The target was a carbohydrate-binding protein from Bacillota. The antibody Fv sat against a site made of several strands and their adjoining loops.

Target sequence: MTDLPFAEGDYQHGPDSGIRVSPVPVTKGEELEIKYNGLLAQSGADAVFLHYGFGPGNWRGVREVPMRKTDDGQWTARVYADGSGRFSFCFRDSLYNWDNNSGKNWSYLIHGSDERQH

Starting design: VH: QVQLVQSGAEVKKPGASVKVSCKASGYTFTNYAINWMRQAPGQGLEWMGWIFPYDGLTKYADKFQGRVTFTLDTSISTAYMELSRLRSDDTAVYYCAREEYYRGGFGYWGQGTLVTVSS VL: DVVMTQSPLSLPVTLGQPASISCRSSQSLVNLNGNTMLHWYLQKPGQSPQLLIYKVSNRASGVPDRFSGSGSGTDFTLKISRVEAEDVGVYYCMQQFKYPLTFGQGTKLEIK

Folding the sequences together gives this model.
């Protein structure tokens, strides 16, 4: 088993697995809100971390941010789409349980703000 | 290469406080939790808690809740542990260690800081 | 708390002979991903602990292959196939499954 929490390949717009990203479509430079109520939240994690980077493929600029638990039991974080390609992410708790969407992770295409981008 | 360098030994009286520093180098400081452990003379290791340098999120072992505080100075990549209301049974070597979130465990340790509490 | 129990607490060995250290947890250490969060450390005399084995059986970087780990659930073993003088020190198992993180009592390995 590799040390990395994810497999090659991205998942765009999964079934409701307890995640939501807004706004969509994702635009480069915009602030994103990530909401999470998946495996780790359902398992009673006392801290959840958003693990994200810019794909496809091996993620560039990988970062982690702690998420804030809301009153309804969801976890939230705000980050900027300040890279190119795909905004790619998964979650972990403080004890290294991962929710990586069964190895697929989550990702959203980052749309440019340049007039020449799609 | 990853390195954690701690402040020097301290001698304190009961009731005082001690603040131990842990300066990190060789990696992106904000990406990894710093854990604190202690080891009383001739005894095993005891986990005290961690701090995540990105935003200062902390977890304290219940035994130390209310007496220990973890802080940061991210401008110099340094974590601090402050233990207050010291007692003689707080005499120990205090360690910082970097958490390995890909592999698990504590892959890098400071050299340790002896804190002696004596009346 | 998860109690980690090591045996033996003192382990005199002859140079070149095998050594085996046992660690038992009071509950399963298998996490949500099926990883078993049991780690081994060596503390050589006068030094900080160093990570030896992570997640039961994975050697940390730079650890000689004479060290191996095995086990499942609650029962774990660290083996040294041929003990060398540099292996002297105290061995600790640690669980990273549930807070508080807890260590075994330590096993002191000495050359006899």
């Amino acid at each position: 088993m590799t040390d990395l929490p994810f497999a090659e390949g991205d998942y765009q717009h999964g079934p409701d697995s307890g995640i939501r990203v807004s706004p969509v479509p994702v635009t480069k430079g915009e602030e994103l809100e990530i909401k999470y109520n998946g495996l780790l939240a359902q398992s009673g994690a006392d801290a959840v971390f958003l693990h994200y980077g810019f794909g496809p493929g091996n993620w560039r600029g990988v970062r982690e941010v702690p998420m804030r638990k809301t009153d309804d039991g969801q976890w939230t974080a705000r980050v900027y789409a300040d890279g190119s390609g795909r905004f790619s992410f998964c979650f972990r708790d403080s004890l290294y349980n991962w929710d990586n969407n069964s190895g697929k992770n989550w990702s959203y295409l980052i749309h440019g703000s340049d007039e020449r981008q799609h | 290469q990853v390195q954690l360098v701690q402040s020097g030994a301290e001698v304190k009286k009961p009731g005082a406080s001690v603040k131990v520093s842990c300066k990190a180098s060789g990696y992106t400081f904000t990406n990894y939790a710093i854990n604190w452990m202690r080891q009383a003379p001739g005894q095993g290791l005891e986990w005290m808690g961690w701090i995540f340098p990105y935003d200062g999120l902390t977890k304290y072992a219940d035994k130390f809740q209310g007496r220990v505080t973890f802080t940061l100075d991210t401008s110099i990549s340094t974590a601090y542990m402050e233990l207050s209301r010291l007692r003689s049974d707080d005499t120990a070597v205090y360690y910082c260690a970097r958490e390995e979130y890909y592999r698990g465990g504590f892959g890098y340790w400071g050299q340790g800081t002896l804190v002696t509490v004596s009346s | 708390d998860v109690v980690m129990t090591q045996s033996p607490l003192s382990l005199p060995v002859t140079l070149g002979q095998p050594a085996s250290i046992s660690c038992r947890s009071s509950q399963s250490l298998v996490n949500l991903n099926g990883n078993t969060m049991l780690h081994w450390y060596l503390q050589k005399p006068g030094q900080s602990p160093q990570l030896l084995i992570y997640k039961v059986s994975n050697r940390a970087s730079g650890v000689p292959d004479r060290f191996s780990g095995s086990g499942s659930g609650t029962d774990f073993t660290l083996k040294i196939s041929r003990v060398e003088a540099e292996d002297v020190g105290v061995y600790y198992c640690m669980q990273q499954f549930k807070y508080p993180l807890t260590f075994g009592q330590g096993t002191k390995l000495e050359i006899k």

Residues were numbered sequentially along each chain; binder residues carry VH or VL, and all others are the target's. Every structure and binding outcome here was computed, with no experiment behind it.

At the start, the VL loops gathered around target S94 to W98, with VH E99 hydrogen bonding to Y96. VH F52 and VH Y54 lay against P66, and VH K59 formed a salt bridge with D46.

Computed for N to F at VL position 31 with K to D at VL position 98: much weaker binding than the start. VL N31 had hydrogen bonded to N97 and the backbone of Y96, which a phenyl ring cannot do, while VL K98 had only grazed L95. Losing those bonds was a plausible cause, but the variant could not be placed reliably, and the start remained the running best.

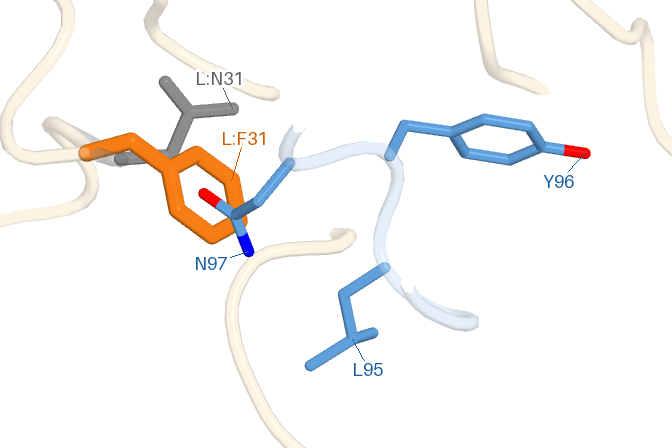
VL N31 (gray) to F (orange), overlaid on the earlier pose, with target L95, Y96 and N97 (blue). Throughout, dashed lines are the polar contacts of just the one model drawn; a bond that most other predictions lack is treated as absent in the text.

Changing N to H at VL position 31 and L to S at VL position 32 seemed to hurt predicted binding badly. VL L32 had rested against N97 and bonded to it through its backbone. Serine offers less packing surface, and histidine, though polar, differs from asparagine in size and bonding geometry. Without a dependable pose, either explanation remained a guess.

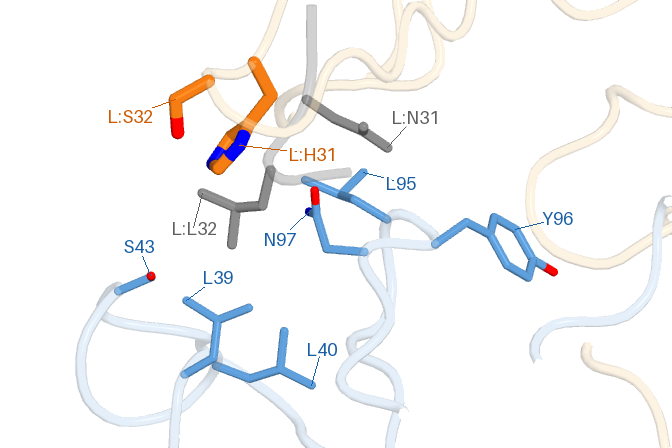
VL N31 to H and VL L32 to S, overlaid on the earlier pose near target L39, Y96 and N97.

Predicted consequence of F to G at VH position 52, L to V at VL position 32 and Q to M at VL position 96: greatly weakened binding. VH F52 had covered F49 and P66, VL L32 had met N97, and VL Q96 had lain against Y96. Glycine may have left a hollow, but the model found no convincing placement and the mutations could not be separated.

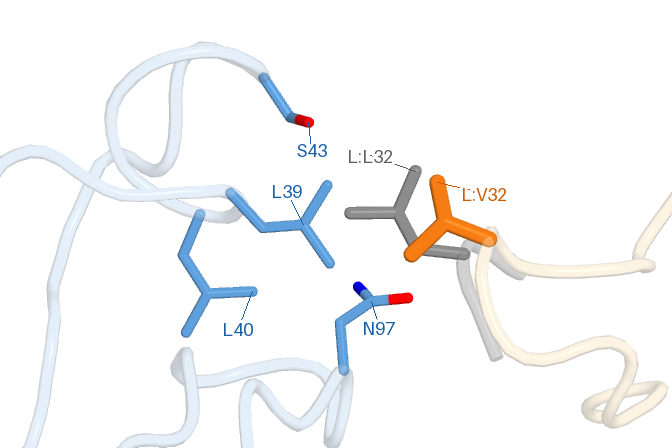
VL L32 to V, overlaid on the earlier pose near target L39, L40, S43 and N97.

When it came to E to Y at VH position 99 and N to I at VL position 33, modelled binding got far worse. VH Y99 still touched Y96 but lacked the glutamate's hydrogen bond. VL I33 reached L39 but gave up the bond to the W98 backbone, and neighbouring VL L32 lost hold of N97. New hydrogen bonds from VH Y102 and VL Q96 apparently did not compensate.

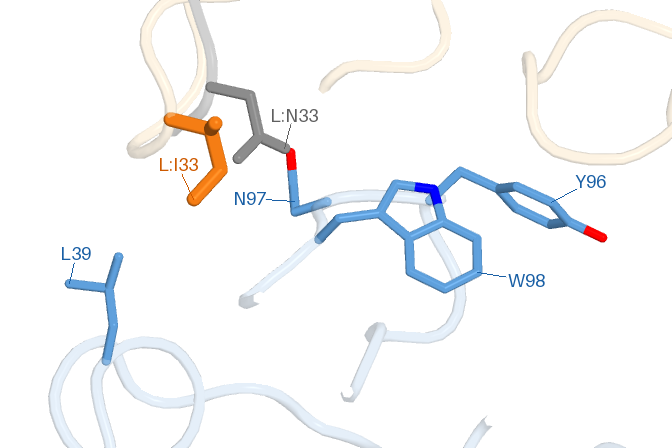
VL N33 to I, with target L39, Y96, N97 and W98.

Computed for Y to H at VH positions 54 and 101, with L to F at VL position 101: weaker binding. VH H54 kept the contacts with V65 and P66, VH H101 left H51 while gaining a hydrogen bond to E64, and VL F101 pressed closer to L95. These contacts did not clearly explain the decline.

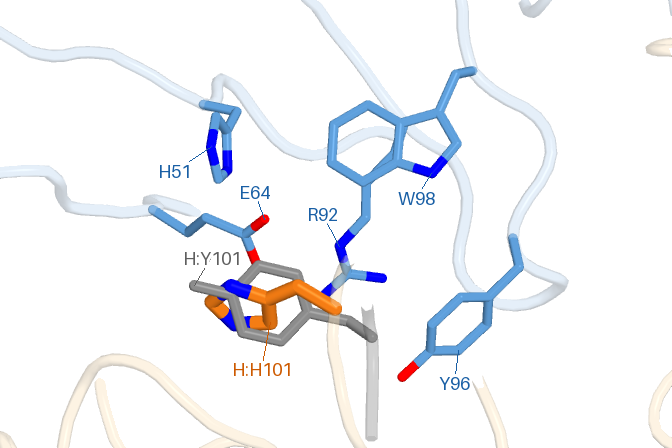
VH Y101 to H, with target H51, E64 and Y96.

Changing N to H at VL position 31 and Q to L at VL position 96 appeared to hurt severely in the prediction. Both original amides had contacted Y96, and the variant had no trustworthy pose. Another steep loss involving VL N31 suggested that its small polar side chain suited this spot.

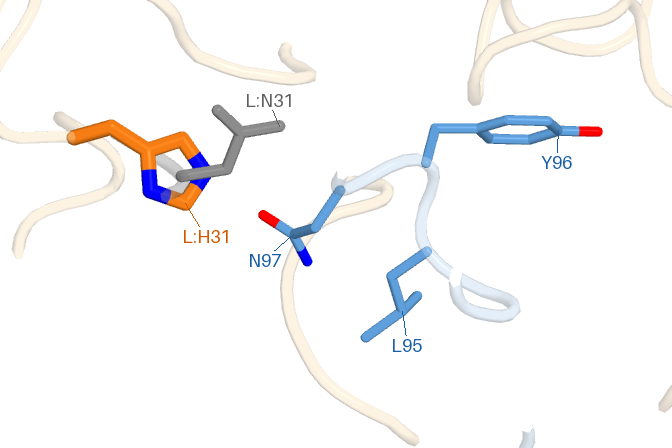
VL N31 to H, overlaid on the earlier pose near target L95, Y96 and N97.

Predicted consequence of Y to Q at VH position 102 and N to I at VL position 35: roughly preserved binding. VH Y102 had leaned on L4, P5 and H51, and VL N35 had brushed M1, whereas neither replacement made a lasting contact. Those contacts, mostly with the target's N terminus, therefore looked dispensable. The mutations were not kept.

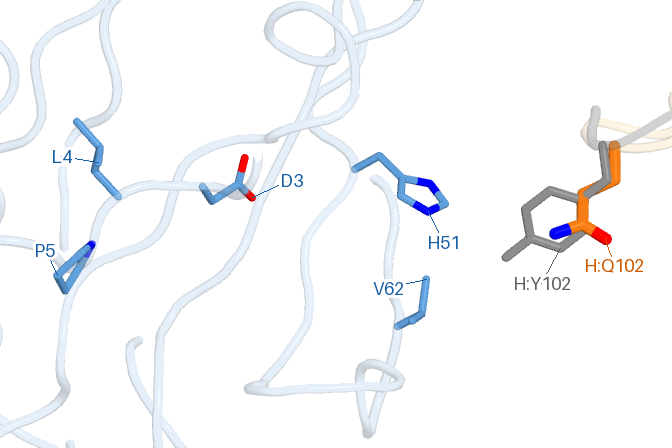
VH Y102 to Q, with target L4, P5, H51 and V62.

As for Y to H at VH position 32 and Y to L at VH position 101, computed binding stayed about where it was. VH position 32 had no stable contact either way. VH L101 only skimmed E64 and Y96, where tyrosine had packed against H51 and E64, so that ring probably contributed little. The start remained the running best.

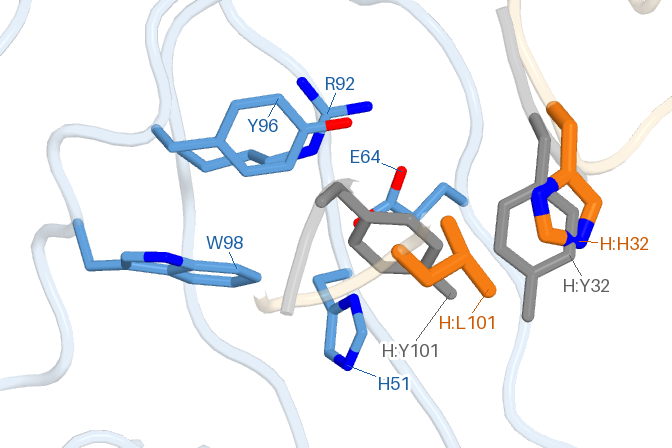
VH Y101 to L and VH Y32 to H, with target H51, E64 and Y96.

Computed for F to W at VH position 52, N to V at VL position 31 and F to M at VL position 97: much weaker binding. Tryptophan may have crowded F49 and P66, and valine could not supply the side-chain hydrogen bonds of VL N31. VL F97 had scarcely reached L95. No reliable pose emerged to settle the cause.

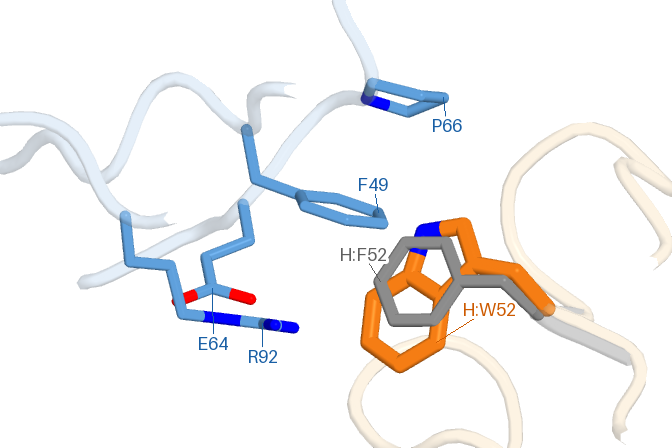
VH F52 to W, overlaid on the earlier pose near target F49, E64 and P66.

Changing Y to L at VH position 54, E to F at VH position 99 and Y to D at VH position 101 seemed to do great harm to predicted binding. The pose was uncertain, leaving the fate of the V65 and P66 contacts unknown. Phenylalanine could not reproduce the hydrogen bond to Y96, and aspartate may have been repelled by E64.

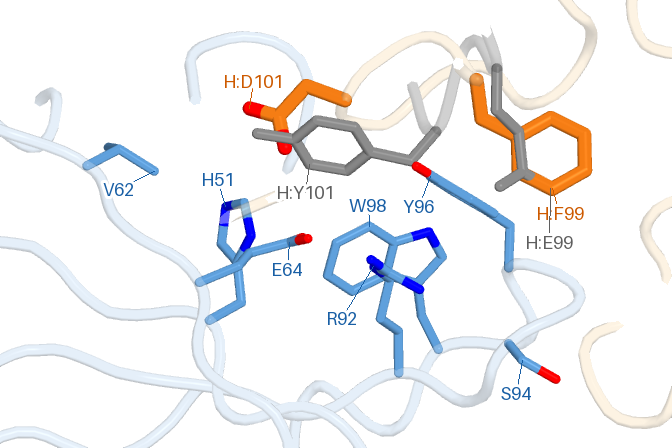
VH Y101 to D and VH E99 to F, with target H51, E64 and Y96.

Predicted consequence of A to L at VH position 33 and L to R at VH position 57: strengthened binding. VH L57 had hardly touched A47, but the longer arginine hydrogen bonded to the D46 backbone and lay against W75, an aromatic partner well suited to it. VH L33 edged toward F49 and S94, and other VH residues gained packing on D46, A47 and P66. Together these gains apparently outweighed some lost VL contacts with N97, and this design became the running best.

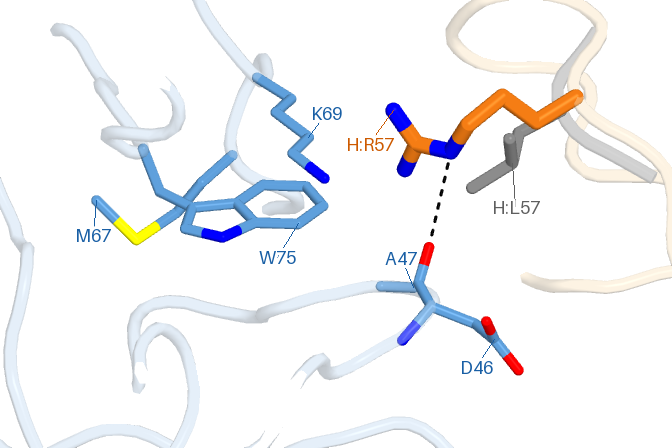
VH L57 to R, with the old binder overlaid on the new pose near target D46, A47 and W75.

When it came to Y to L at VH position 54 and R to Y at VH position 103, modelled binding got better. VH L54 met P66, M67 and R68, just as tyrosine had in the running best. VH R103, no longer paired with D3 as at the start, had only grazed Y96, and VH Y103 did the same. The contacts left the gain unexplained, but both mutations were carried forward.

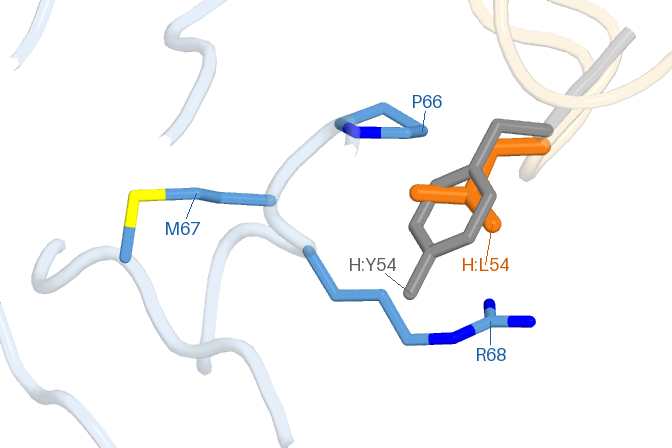
VH Y54 to L, with target P66, M67 and R68.

Computed for N to F at VH position 31, W to Y at VH position 50 and E to Y at VH position 99: weaker binding. VH F31 added contact with V65, and VH Y50 hydrogen bonded to D46. However, the salt bridge from VH K59 to D46 disappeared, and VH Y99 again lacked the bond to Y96. Those polar losses probably mattered more, and the design was set aside.

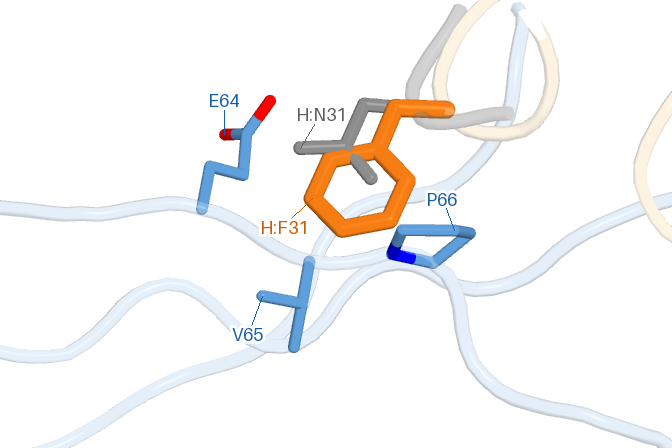
VH N31 to F, with target E64, V65 and P66.

Changing R back to L at VH position 57 and Y to Q at VH position 103 seemed to hurt in the prediction. Leucine lost both the W75 packing and the D46 backbone bond, while glutamine brushed Y96 much as tyrosine had. This pointed to the arginine, although VH Y102 also slipped off W98. The running best stood.

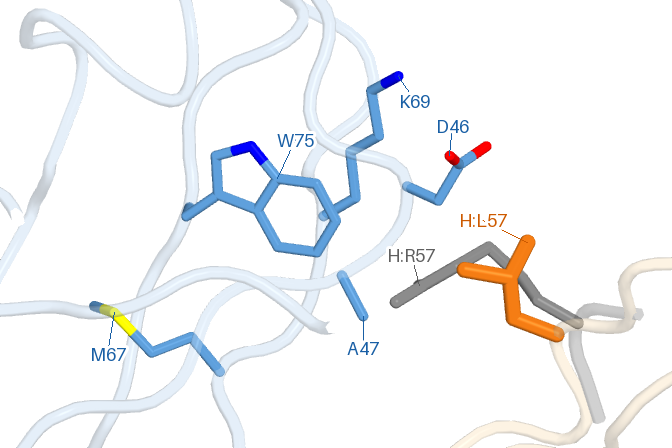
VH R57 to L, with target D46, A47 and W75.

Predicted consequence of N to D at VH position 31, F to L at VH position 52 and Y to L at VH position 101: strengthened binding. VH D31 and VH L52 stayed on P66, though the latter gave up A47 and F49, and VH L101 lost the E64 contact. Meanwhile VH L33 settled against F49, and VH Y102 packed against V62 and bonded to its backbone. VH R57 kept W75 but lost its D46 bond. The smaller side chains may have let their neighbours fit better, and all three mutations were kept.

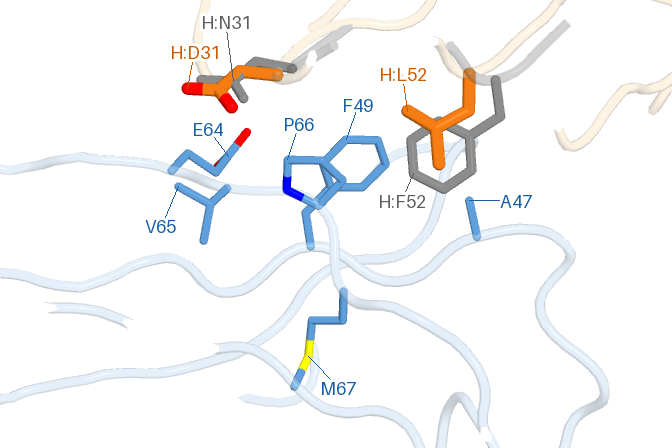
VH N31 to D and VH F52 to L, with target A47, F49 and P66.

That design was the best overall, with a confidently modelled interface and far better predicted binding than the start. It carried VH D31, L33, L52, L54, R57, L101 and Y103, with VL unchanged.

Final design: VH: QVQLVQSGAEVKKPGASVKVSCKASGYTFTDYLINWMRQAPGQGLEWMGWILPLDGRTKYADKFQGRVTFTLDTSISTAYMELSRLRSDDTAVYYCAREELYYGGFGYWGQGTLVTVSS VL: DVVMTQSPLSLPVTLGQPASISCRSSQSLVNLNGNTMLHWYLQKPGQSPQLLIYKVSNRASGVPDRFSGSGSGTDFTLKISRVEAEDVGVYYCMQQFKYPLTFGQGTKLEIK

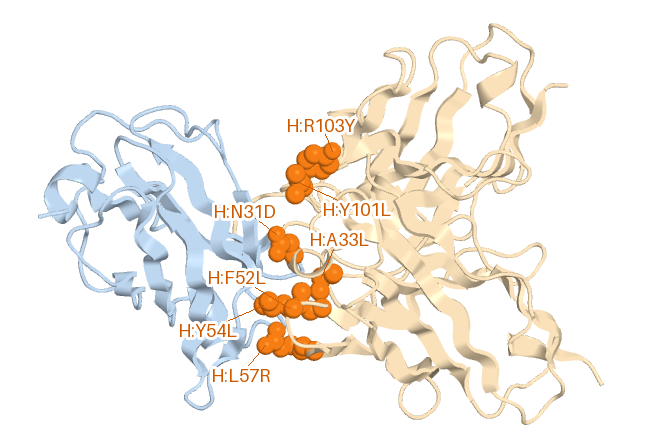
The final complex, with the target pale blue, the binder pale orange and side chains that differ from the start as orange spheres.

The predictions favored a polar grip on target S94 to W98: asparagines at VL positions 31 and 33 for backbone hydrogen bonds, glutamate at VH position 99 for Y96, and support from VL L32, VL Q96 and VL Y99. Elsewhere they favored leucines at VH positions 33, 52 and 54 over F49 and P66, a long arginine at VH position 57 against W75, and VH W50 and VH K59 beside D46. An aromatic ring at VH position 101 appeared unnecessary.

They disfavored designs that replaced either VL asparagine, put an aromatic residue at VH position 99, or used glycine or tryptophan at VH position 52. Because mutations always came in groups, each of these single-position preferences remained an inference.